The site on ClpS, the ATP-dependent Clp protease adaptor from Leptospira ilyithenensis, posed a problem of mixed chemistry. Its helices and loops placed greasy side chains among lysines and glutamates, so a binder had to cover nonpolar surface without stranding charged groups away from water. The binder here was a nanobody, numbered sequentially along its chain. All structures and binding effects were computed, not measured, and may be mistaken.

Target sequence: MNQNPSEKTIIEDETEESSQNVYFSKVILFNDLINDFGHVEDCLMKICFKSKKEAKKIALEAHNNGKAICFIGSSEECETVAEKLSAEHLTVSINN

Starting nanobody: EVQLVESGGGLVQAGGSLRLSCVASGITSKLNIVAWYRQPPGNERDWVATINDYGTNYADSVKGRFTVSRDNAKNTLYLQMNSLEPEDTATYYCWDLFRSIWGQGTLVTVSS

The two are predicted to dock like this:
Amino acid sequence: MNQNPSEKTIIEDETEESSQNVYFSKVILFNDLINDFGHVEDCLMKICFKSKKEAKKIALEAHNNGKAICFIGSSEECETVAEKLSAEHLTVSINN
Amino acid sequence: EVQLVESGGGLVQAGGSLRLSCVASGITSKLNIVAWYRQPPGNERDWVATINDYGTNYADSVKGRFTVSRDNAKNTLYLQMNSLEPEDTATYYCWDLFRSIWGQGTLVTVSS
């Protein structure tokens, strides 16, 4: 797939294998004022596979900016992650 | 009942290597998203590496030194640890996200 000089490359990310978007789905964590930072950080570590340092950064970003990306993976992975986060009473969505 | 059992921990000199294993028993389907965590003495458990059907990811502190792999025929997760440092001293746990279960842990001690 060529970068910009190609003539007709507008469908490069639309291969029939929709599983090809496995690397581009994201789980978004939204700020909420109910859960404390410790709970959010623990969830990010065990559900989103974040180090303590990364979990603190993501939690702070969601707090300060209203939302933060907390996981990137396949659609199937993001569904599992989002389900587990929601079960812990965190507010999340999936961007494909 | 599904259980995860880690093994392969022990005492090793700095610069050395160890290979940890995590055997899943009682499962009726293959492992899916599984990971290694570690808990240094007196500290909280922290993420080390994850493997799923699409690839692997590593904490910055272990990239290039640790390799996670698995053998689906044996339902076993591995962690190859090279160039070990005293800061790698911890109890290492495997984690199965889908089933939300932890292993019992295996202690790794790295001496200088």
């Amino acid at each position: 797939m060529n970068q910009n000089p190609s003539e007709k490359t507008i469908i490069e990310d639309e291969t029939e294998e929709s599983s090809q978007n496995v690397y581009f789905s994201k789980v978004i964590l939204f700020n909420d004022l109910i859960n404390d930072f410790g709970h959010v950080e623990d969830c990010l570590m065990k559900i989103c596979f974040k180090s303590k340092k990364e979990a603190k950064k993501i939690a702070l970003e969601a707090h300060n900016n209203g939302k933060a990306i907390c996981f990137i993976g396949s659609s199937e992975e993001c569904e599992t992650v989002a389900e587990k986060l929601s079960a812990e009473h965190l507010t999340v969505s999936i961007n494909n | 009942e599904v259980q995860l059992v880690e093994s392969g921990g022990g005492l090793v000199q700095a610069g050395g290597s160890l290979r940890l294993s995590c055997v899943a028993s009682g499962i009726t389907s293959k492992l899916n998203i599984v990971a290694w965590y570690r808990q240094p003495p007196g500290n909280e458990r922290d993420w080390v590496a994850t493997i799923n059907d699409y690839g692997t990811n590593y904490a910055d502190s272990v990239k290039g030194r640790f390799t996670v792999s698995r053998d689906n025929a044996k339902n076993t997760l591995y962690l190859q640890m090279n160039s070990l440092e005293p800061e790698d001293t911890a109890t290492y746990y495997c984690w199965d996200l889908f089933r939300s279960i932890w292993g019992q842990g295996t202690l790794v001690t790295v001496s200088s």

In the starting model, binder residues from the framework and all three CDR loops surrounded target F49, with polar contacts to target K52, E77 and K84 around them. This design served as the current lead, the one on which each variant was built and against which it was judged.

The first variant combined I33P and S100Q. Binder I33, in CDR1, had rested against target F49 and E77, while S100, in CDR3, hydrogen-bonded to target K84. The predicted outcome was essentially no change in affinity, and the lead stayed. The nanobody docked differently, with P33 against target F30 and T91 and Q100 against target G66, so the tie said little about either position in the original pose.

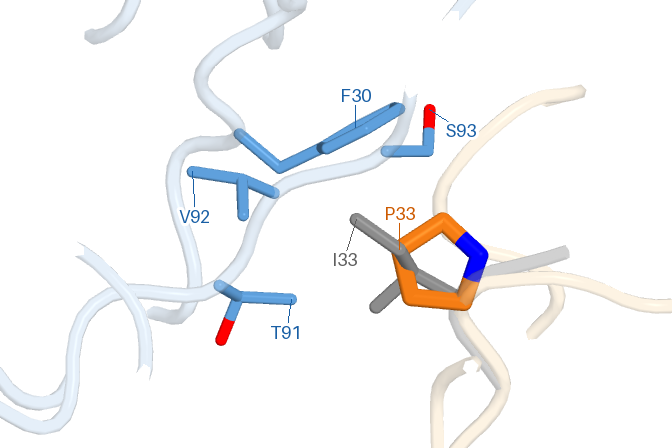
I33P near target F30 and T91, with the old binder laid onto the new pose; old side chain gray, new one orange, target residues blue. In every panel, a dashed line is a polar contact in that particular model; a bond that most other predictions lack is treated as absent in the text.

A35S added a hydroxyl to a CDR1 alanine that touched target F49. In silico, it lowered affinity sharply and was discarded. No reliable pose emerged, but a plausible reason was the cost of burying a polar group against a phenyl ring without a hydrogen-bond partner.

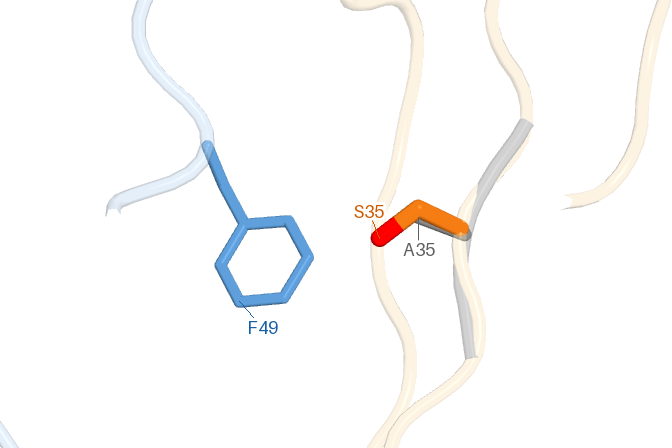
A35S beside target F49, with the variant laid onto the earlier pose.

N52F and D53Q came together in CDR2. Binder N52 had hydrogen-bonded to and pressed against target E77, whereas D53 had no lasting contact. This variant was a keeper, predicted to bind far better, and became the current lead. F52 lay against target F49 and F71, and Q53 hydrogen-bonded to target S74 and, through a backbone bond, to E77. The pose shifted, giving up binder E44's salt bridge and D46's hydrogen bond to target K52, along with binder Y37's bond to the target M45 backbone. Aromatic packing and the removal of a negative charge near target E77 could both have helped.

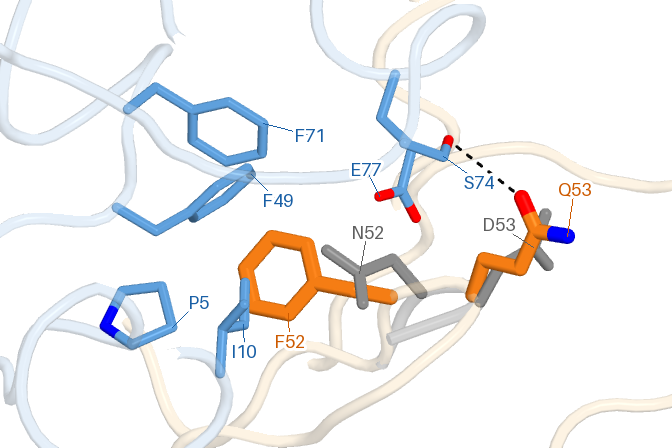
N52F and D53Q near target F49, F71, S74 and E77, with the old binder laid onto the new pose.

T50S removed a methyl group from another CDR2 residue touching target F49. With this change, engagement was predicted to be roughly preserved, and the lead kept its threonine. Serine still reached the ring, suggesting that the methyl added little in this setting.

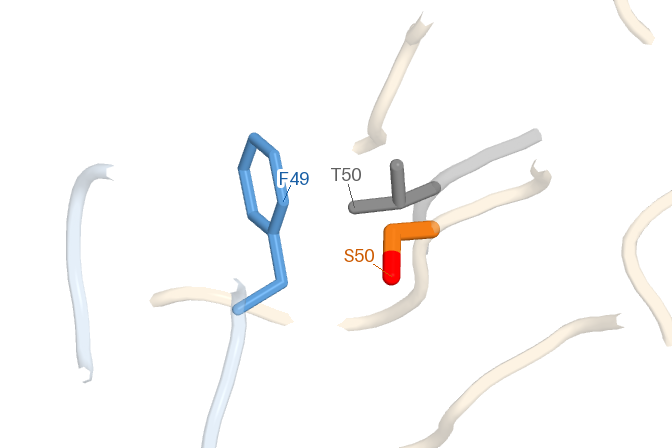
T50S beside target F49.

The next variant paired I33K with Y58L. Binder I33 still lay against target F49 and E77, while Y58, in CDR2, had no persistent contact. The pair showed greatly reduced binding in the model and was dropped. No pose could be trusted. Lysine might have seemed a partner for the glutamate, but its charge could have been awkward beside the ring; this variant alone could not separate the changes.

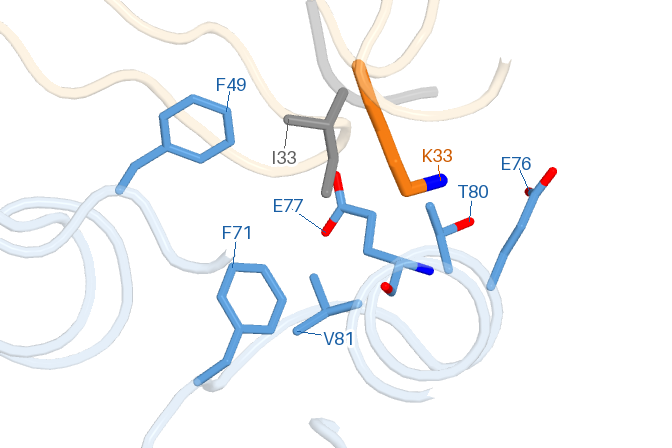
I33K near target F49, E76 and E77, with the variant laid onto the earlier pose.

T50I put a larger, wholly nonpolar side chain where threonine met target F49. Against the target, it was predicted to perform far worse than the current lead and was set aside. The model found no convincing pose. Since the smaller serine had been tolerated, isoleucine probably overfilled the space.

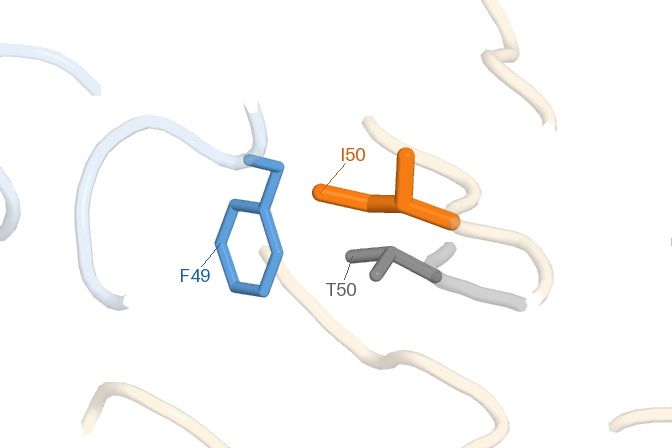
T50I beside target F49.

I33K returned with Y58S, again replacing the isoleucine against target F49 and E77 and the tyrosine that lacked a regular partner. The prediction was a large loss of affinity, leaving the lead in place. Docking was again uncertain. Suspicion fell on the shared lysine, although both variants had also lost Y58.

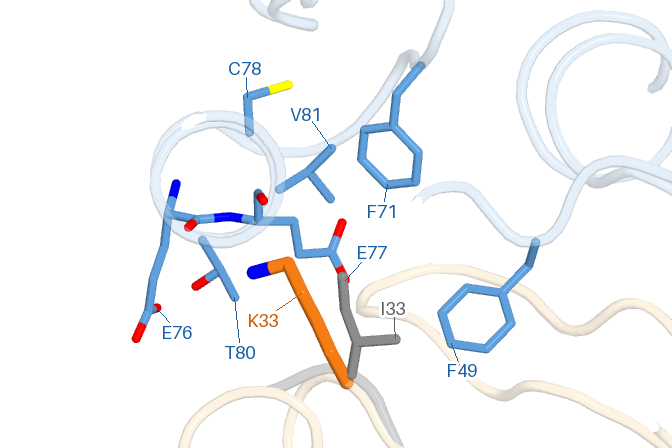
I33K near target F49, E77 and V81, with the variant laid onto the earlier pose.

I33N placed a neutral amide at the same contact with target F49 and E77, alongside T56D at a CDR2 position with no stable contact. In silico, affinity fell steeply, and neither change was kept. There was no dependable pose to inspect. The result fitted a need for nonpolar packing at binder position 33, though the added aspartate could also have hurt.

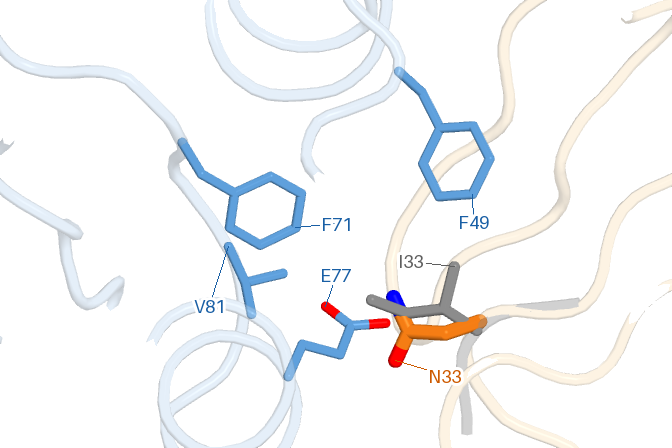
I33N near target F49, F71 and E77, with the variant laid onto the earlier pose.

F52G and F98Y altered two binder phenylalanines. F52 had covered target F49 and F71, while F98, in CDR3, lay on target T80 and made a backbone hydrogen bond with K84. This variant was one to drop, with weaker predicted binding. G52 only grazed target E77, and Y98 kept the hydrogen bond but lost the T80 packing. In the shifted pose, binder Y37 gained contacts with target M45 and K46, apparently too little to offset the packing lost at both positions.

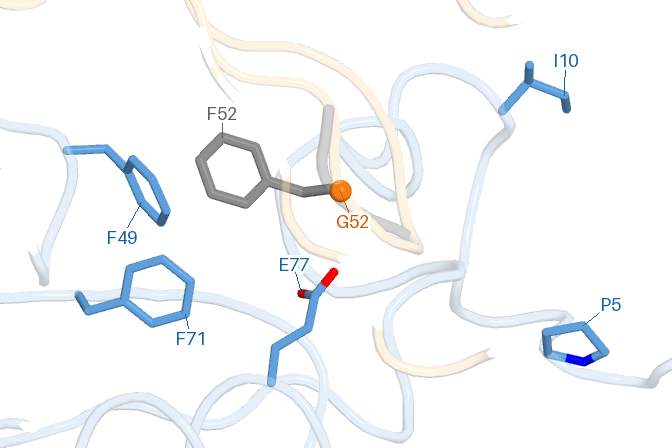
F52G near target F49, F71 and E77.

Y58L was then tried alone, replacing the tyrosine that had no consistent target contact. Engagement was expected to stay about the same, and the lead was retained. Leucine found no partner either. This made I33K the likely cause of the large loss when the two had been combined.

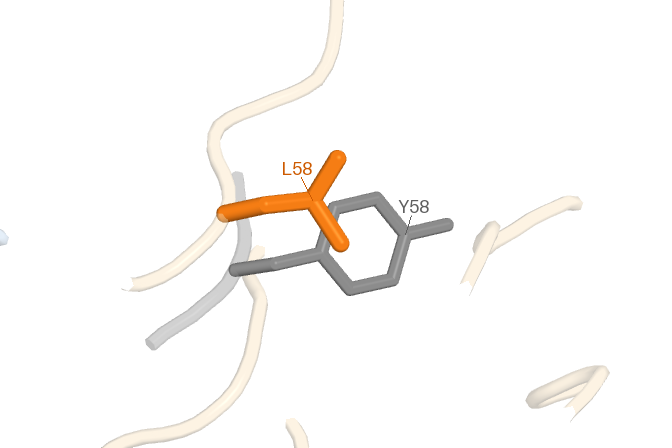
Y58L, with no target residue close enough to be drawn.

N32K put a positive charge on a CDR1 residue that had leaned against target E77. The variant showed reduced predicted binding and was not carried forward. K32 did form a salt bridge with target E76, and binder Y37 gained contacts with target M45 and K46, but the shifted pose lost binder Q53's backbone bond to E77. An exposed salt bridge often earns little in water, and this one may not have repaid the disturbance to CDR2.

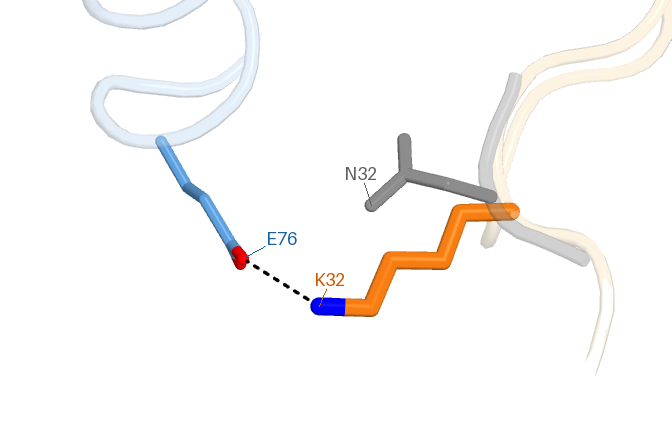
N32K beside target E76, with the old binder laid onto the new pose.

T28I changed a CDR1 residue with no regular contact, while S100R replaced the serine bonded to target K84. The pair was predicted to perform worse than the current lead and was rejected. I28 found no partner, and R100 formed a salt bridge with target E88. The pose moved, restoring the framework bonds to target M45 and K52 but separating binder I33 from target E77 and binder L97 from target T80; binder Q53 also lost its bond to E77. Those central contacts seemed to matter more than the recovered ones.

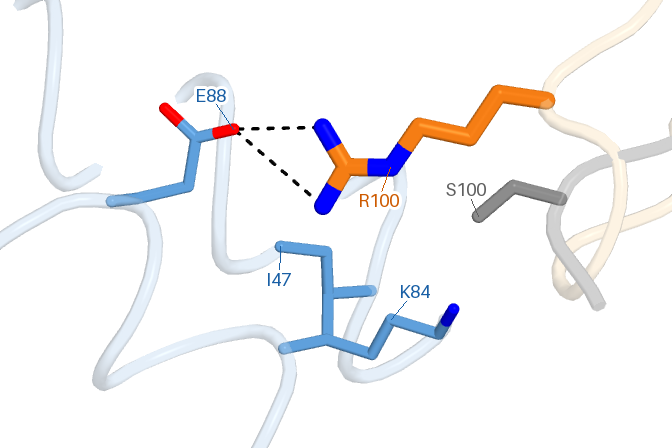
S100R near target I47, K84 and E88.

A35W and T56L enlarged the alanine against target F49 and replaced a threonine that had no lasting contact. The computed outcome was a severe loss of affinity, so the lead stood. No credible pose was found. Tryptophan probably could not fit where a methyl group had sat, although T56L was never tested separately.

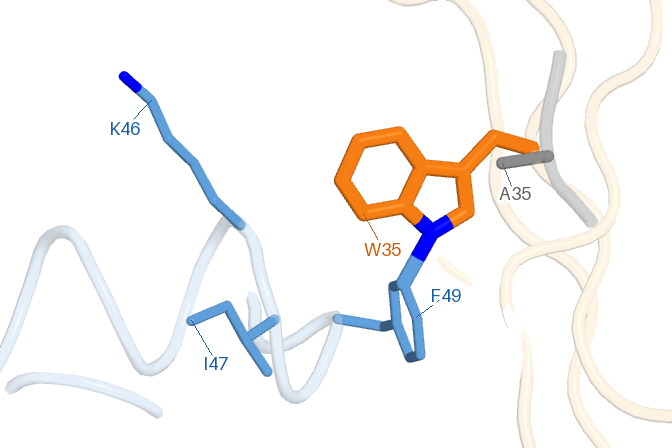
A35W near target K46, I47 and F49.

N32R came with G55N. Binder N32 had touched target E77, and G55, in CDR2, had no firm contact. In silico, the pair weakened binding greatly and was discarded. The pose was unresolved. A long cation at position 32 may have been disruptive, as lysine had seemed to be, but replacing glycine could also have strained CDR2.

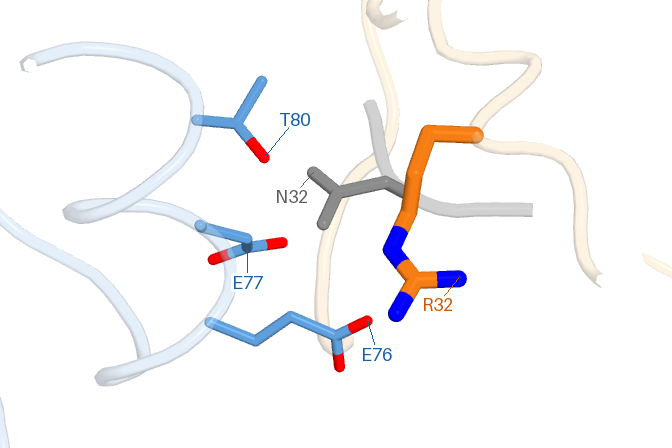
N32R near target E76, E77 and T80, with the variant laid onto the earlier pose.

N32R was next paired with S100D, changing the binder's contacts with target E77 and K84, respectively. This was another variant to drop, predicted to bind far worse. Although each new charge was opposite to that of its target neighbor, no reliable pose formed. The shared arginine was a suspect, but the aspartate could not be cleared.

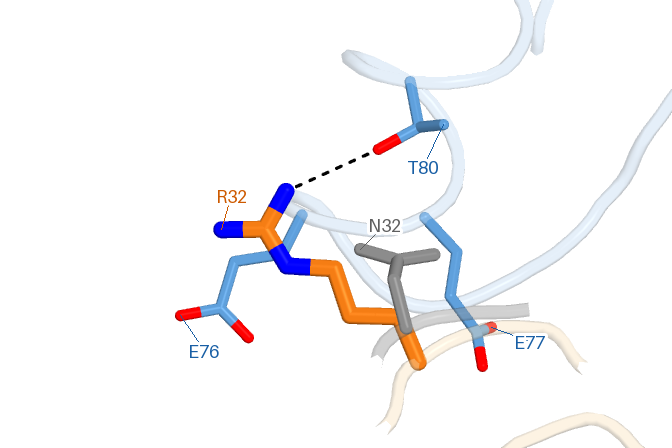
N32R near target E76, E77 and T80.

F52N restored the original asparagine in place of the ring against target F49 and F71, while F98L replaced the ring on target T80, at the residue bonded to K84. Engagement was predicted to be badly impaired, and both phenylalanines stayed. No trustworthy pose remained. Q53 was still present, so it evidently could not hold the interface without these rings, though their separate contributions were unknown.

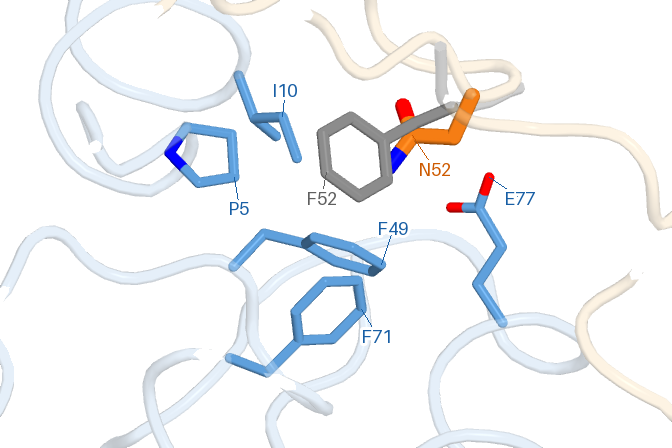
F52N near target F49, F71 and E77, with the variant laid onto the earlier pose.

T50V exchanged a hydroxyl for a methyl group at the contact with target F49. The variant showed improved predicted binding and became the current lead. V50 still met the ring, and a shift in pose let binder W47 hydrogen-bond to the target M45 backbone and lie against target K50. Valine probably suited the spot by being nonpolar at threonine's size: serine had gained nothing, and isoleucine had apparently been too large.

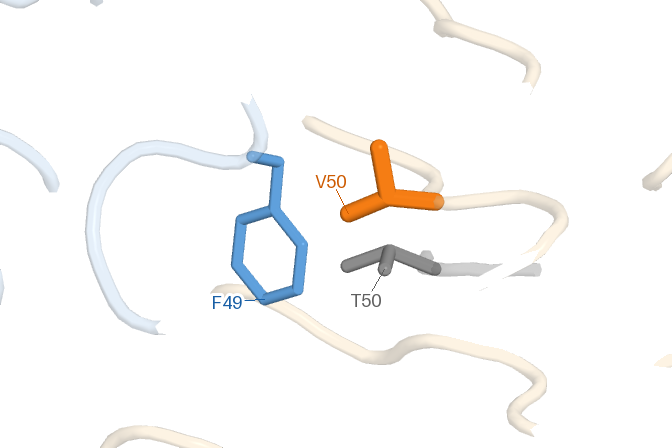
T50V beside target F49.

G55I and F98M were made on this new lead. Binder G55 had just brushed target T9, while F98 lay on target T80 and bonded to K84. The pair was predicted to perform worse than the current lead and was not kept. M98 preserved both contacts, I55 met target Y23, and binder N32 gained a hydrogen bond to target T80, but binder Y54 lost its packing on target F24. A bulky replacement for glycine may have displaced the neighboring tyrosine, though the contacts did not settle which change was responsible.

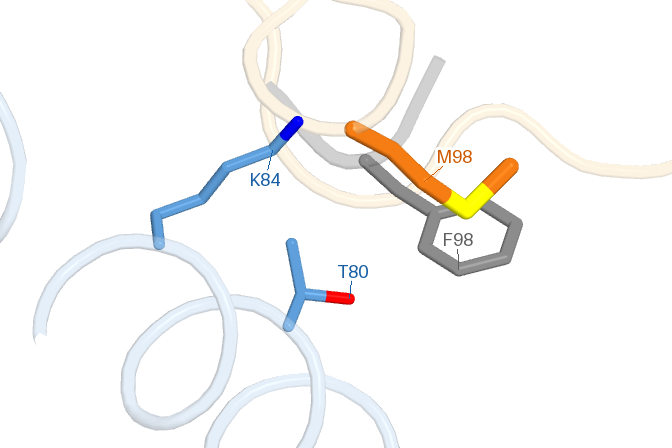
F98M beside target T80 and K84.

The best design overall therefore carried T50V, N52F and D53Q. It had a confidently modelled interface and was predicted to bind far better than the starting nanobody.

Final nanobody: EVQLVESGGGLVQAGGSLRLSCVASGITSKLNIVAWYRQPPGNERDWVAVIFQYGTNYADSVKGRFTVSRDNAKNTLYLQMNSLEPEDTATYYCWDLFRSIWGQGTLVTVSS

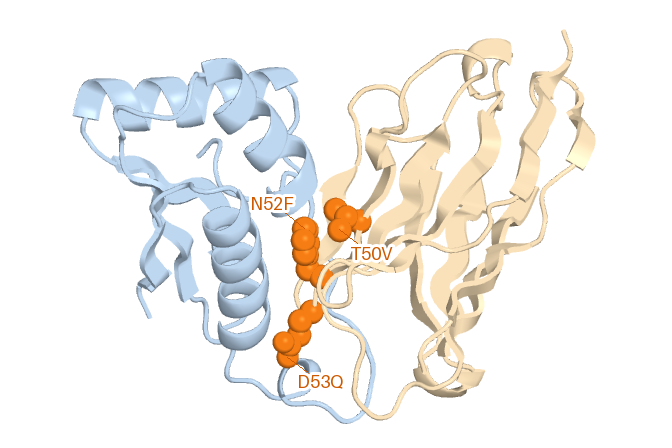
The final complex, with the target pale blue, the binder pale orange and the side chains that differ from the start as orange spheres.

The predictions favored, above all, a close-fitting nonpolar enclosure for target F49, built from binder I33, A35, Y37, W47, V50 and F52. Position 35 did best as alanine, position 50 as valine, and position 52 as an aromatic ring that also reached target F71. Around this core, the favored design had neutral Q53 bonded to target S74 and E77, Y54 against target V22 and F24, L97 and F98 on target T80, and the F98 backbone and small, polar S100 bonded to target K84.

The predictions argued against polar side chains at binder positions 33 and 35, extra bulk at 35 or 50, and loss of the rings at 52 and 98, although much of that evidence came from paired changes. New charges at binder positions 32 and 100 appeared only in variants with weaker predicted binding, even when salt bridges formed. Despite its many charges, this site favored well-sized nonpolar packing edged with hydrogen bonds from neutral groups.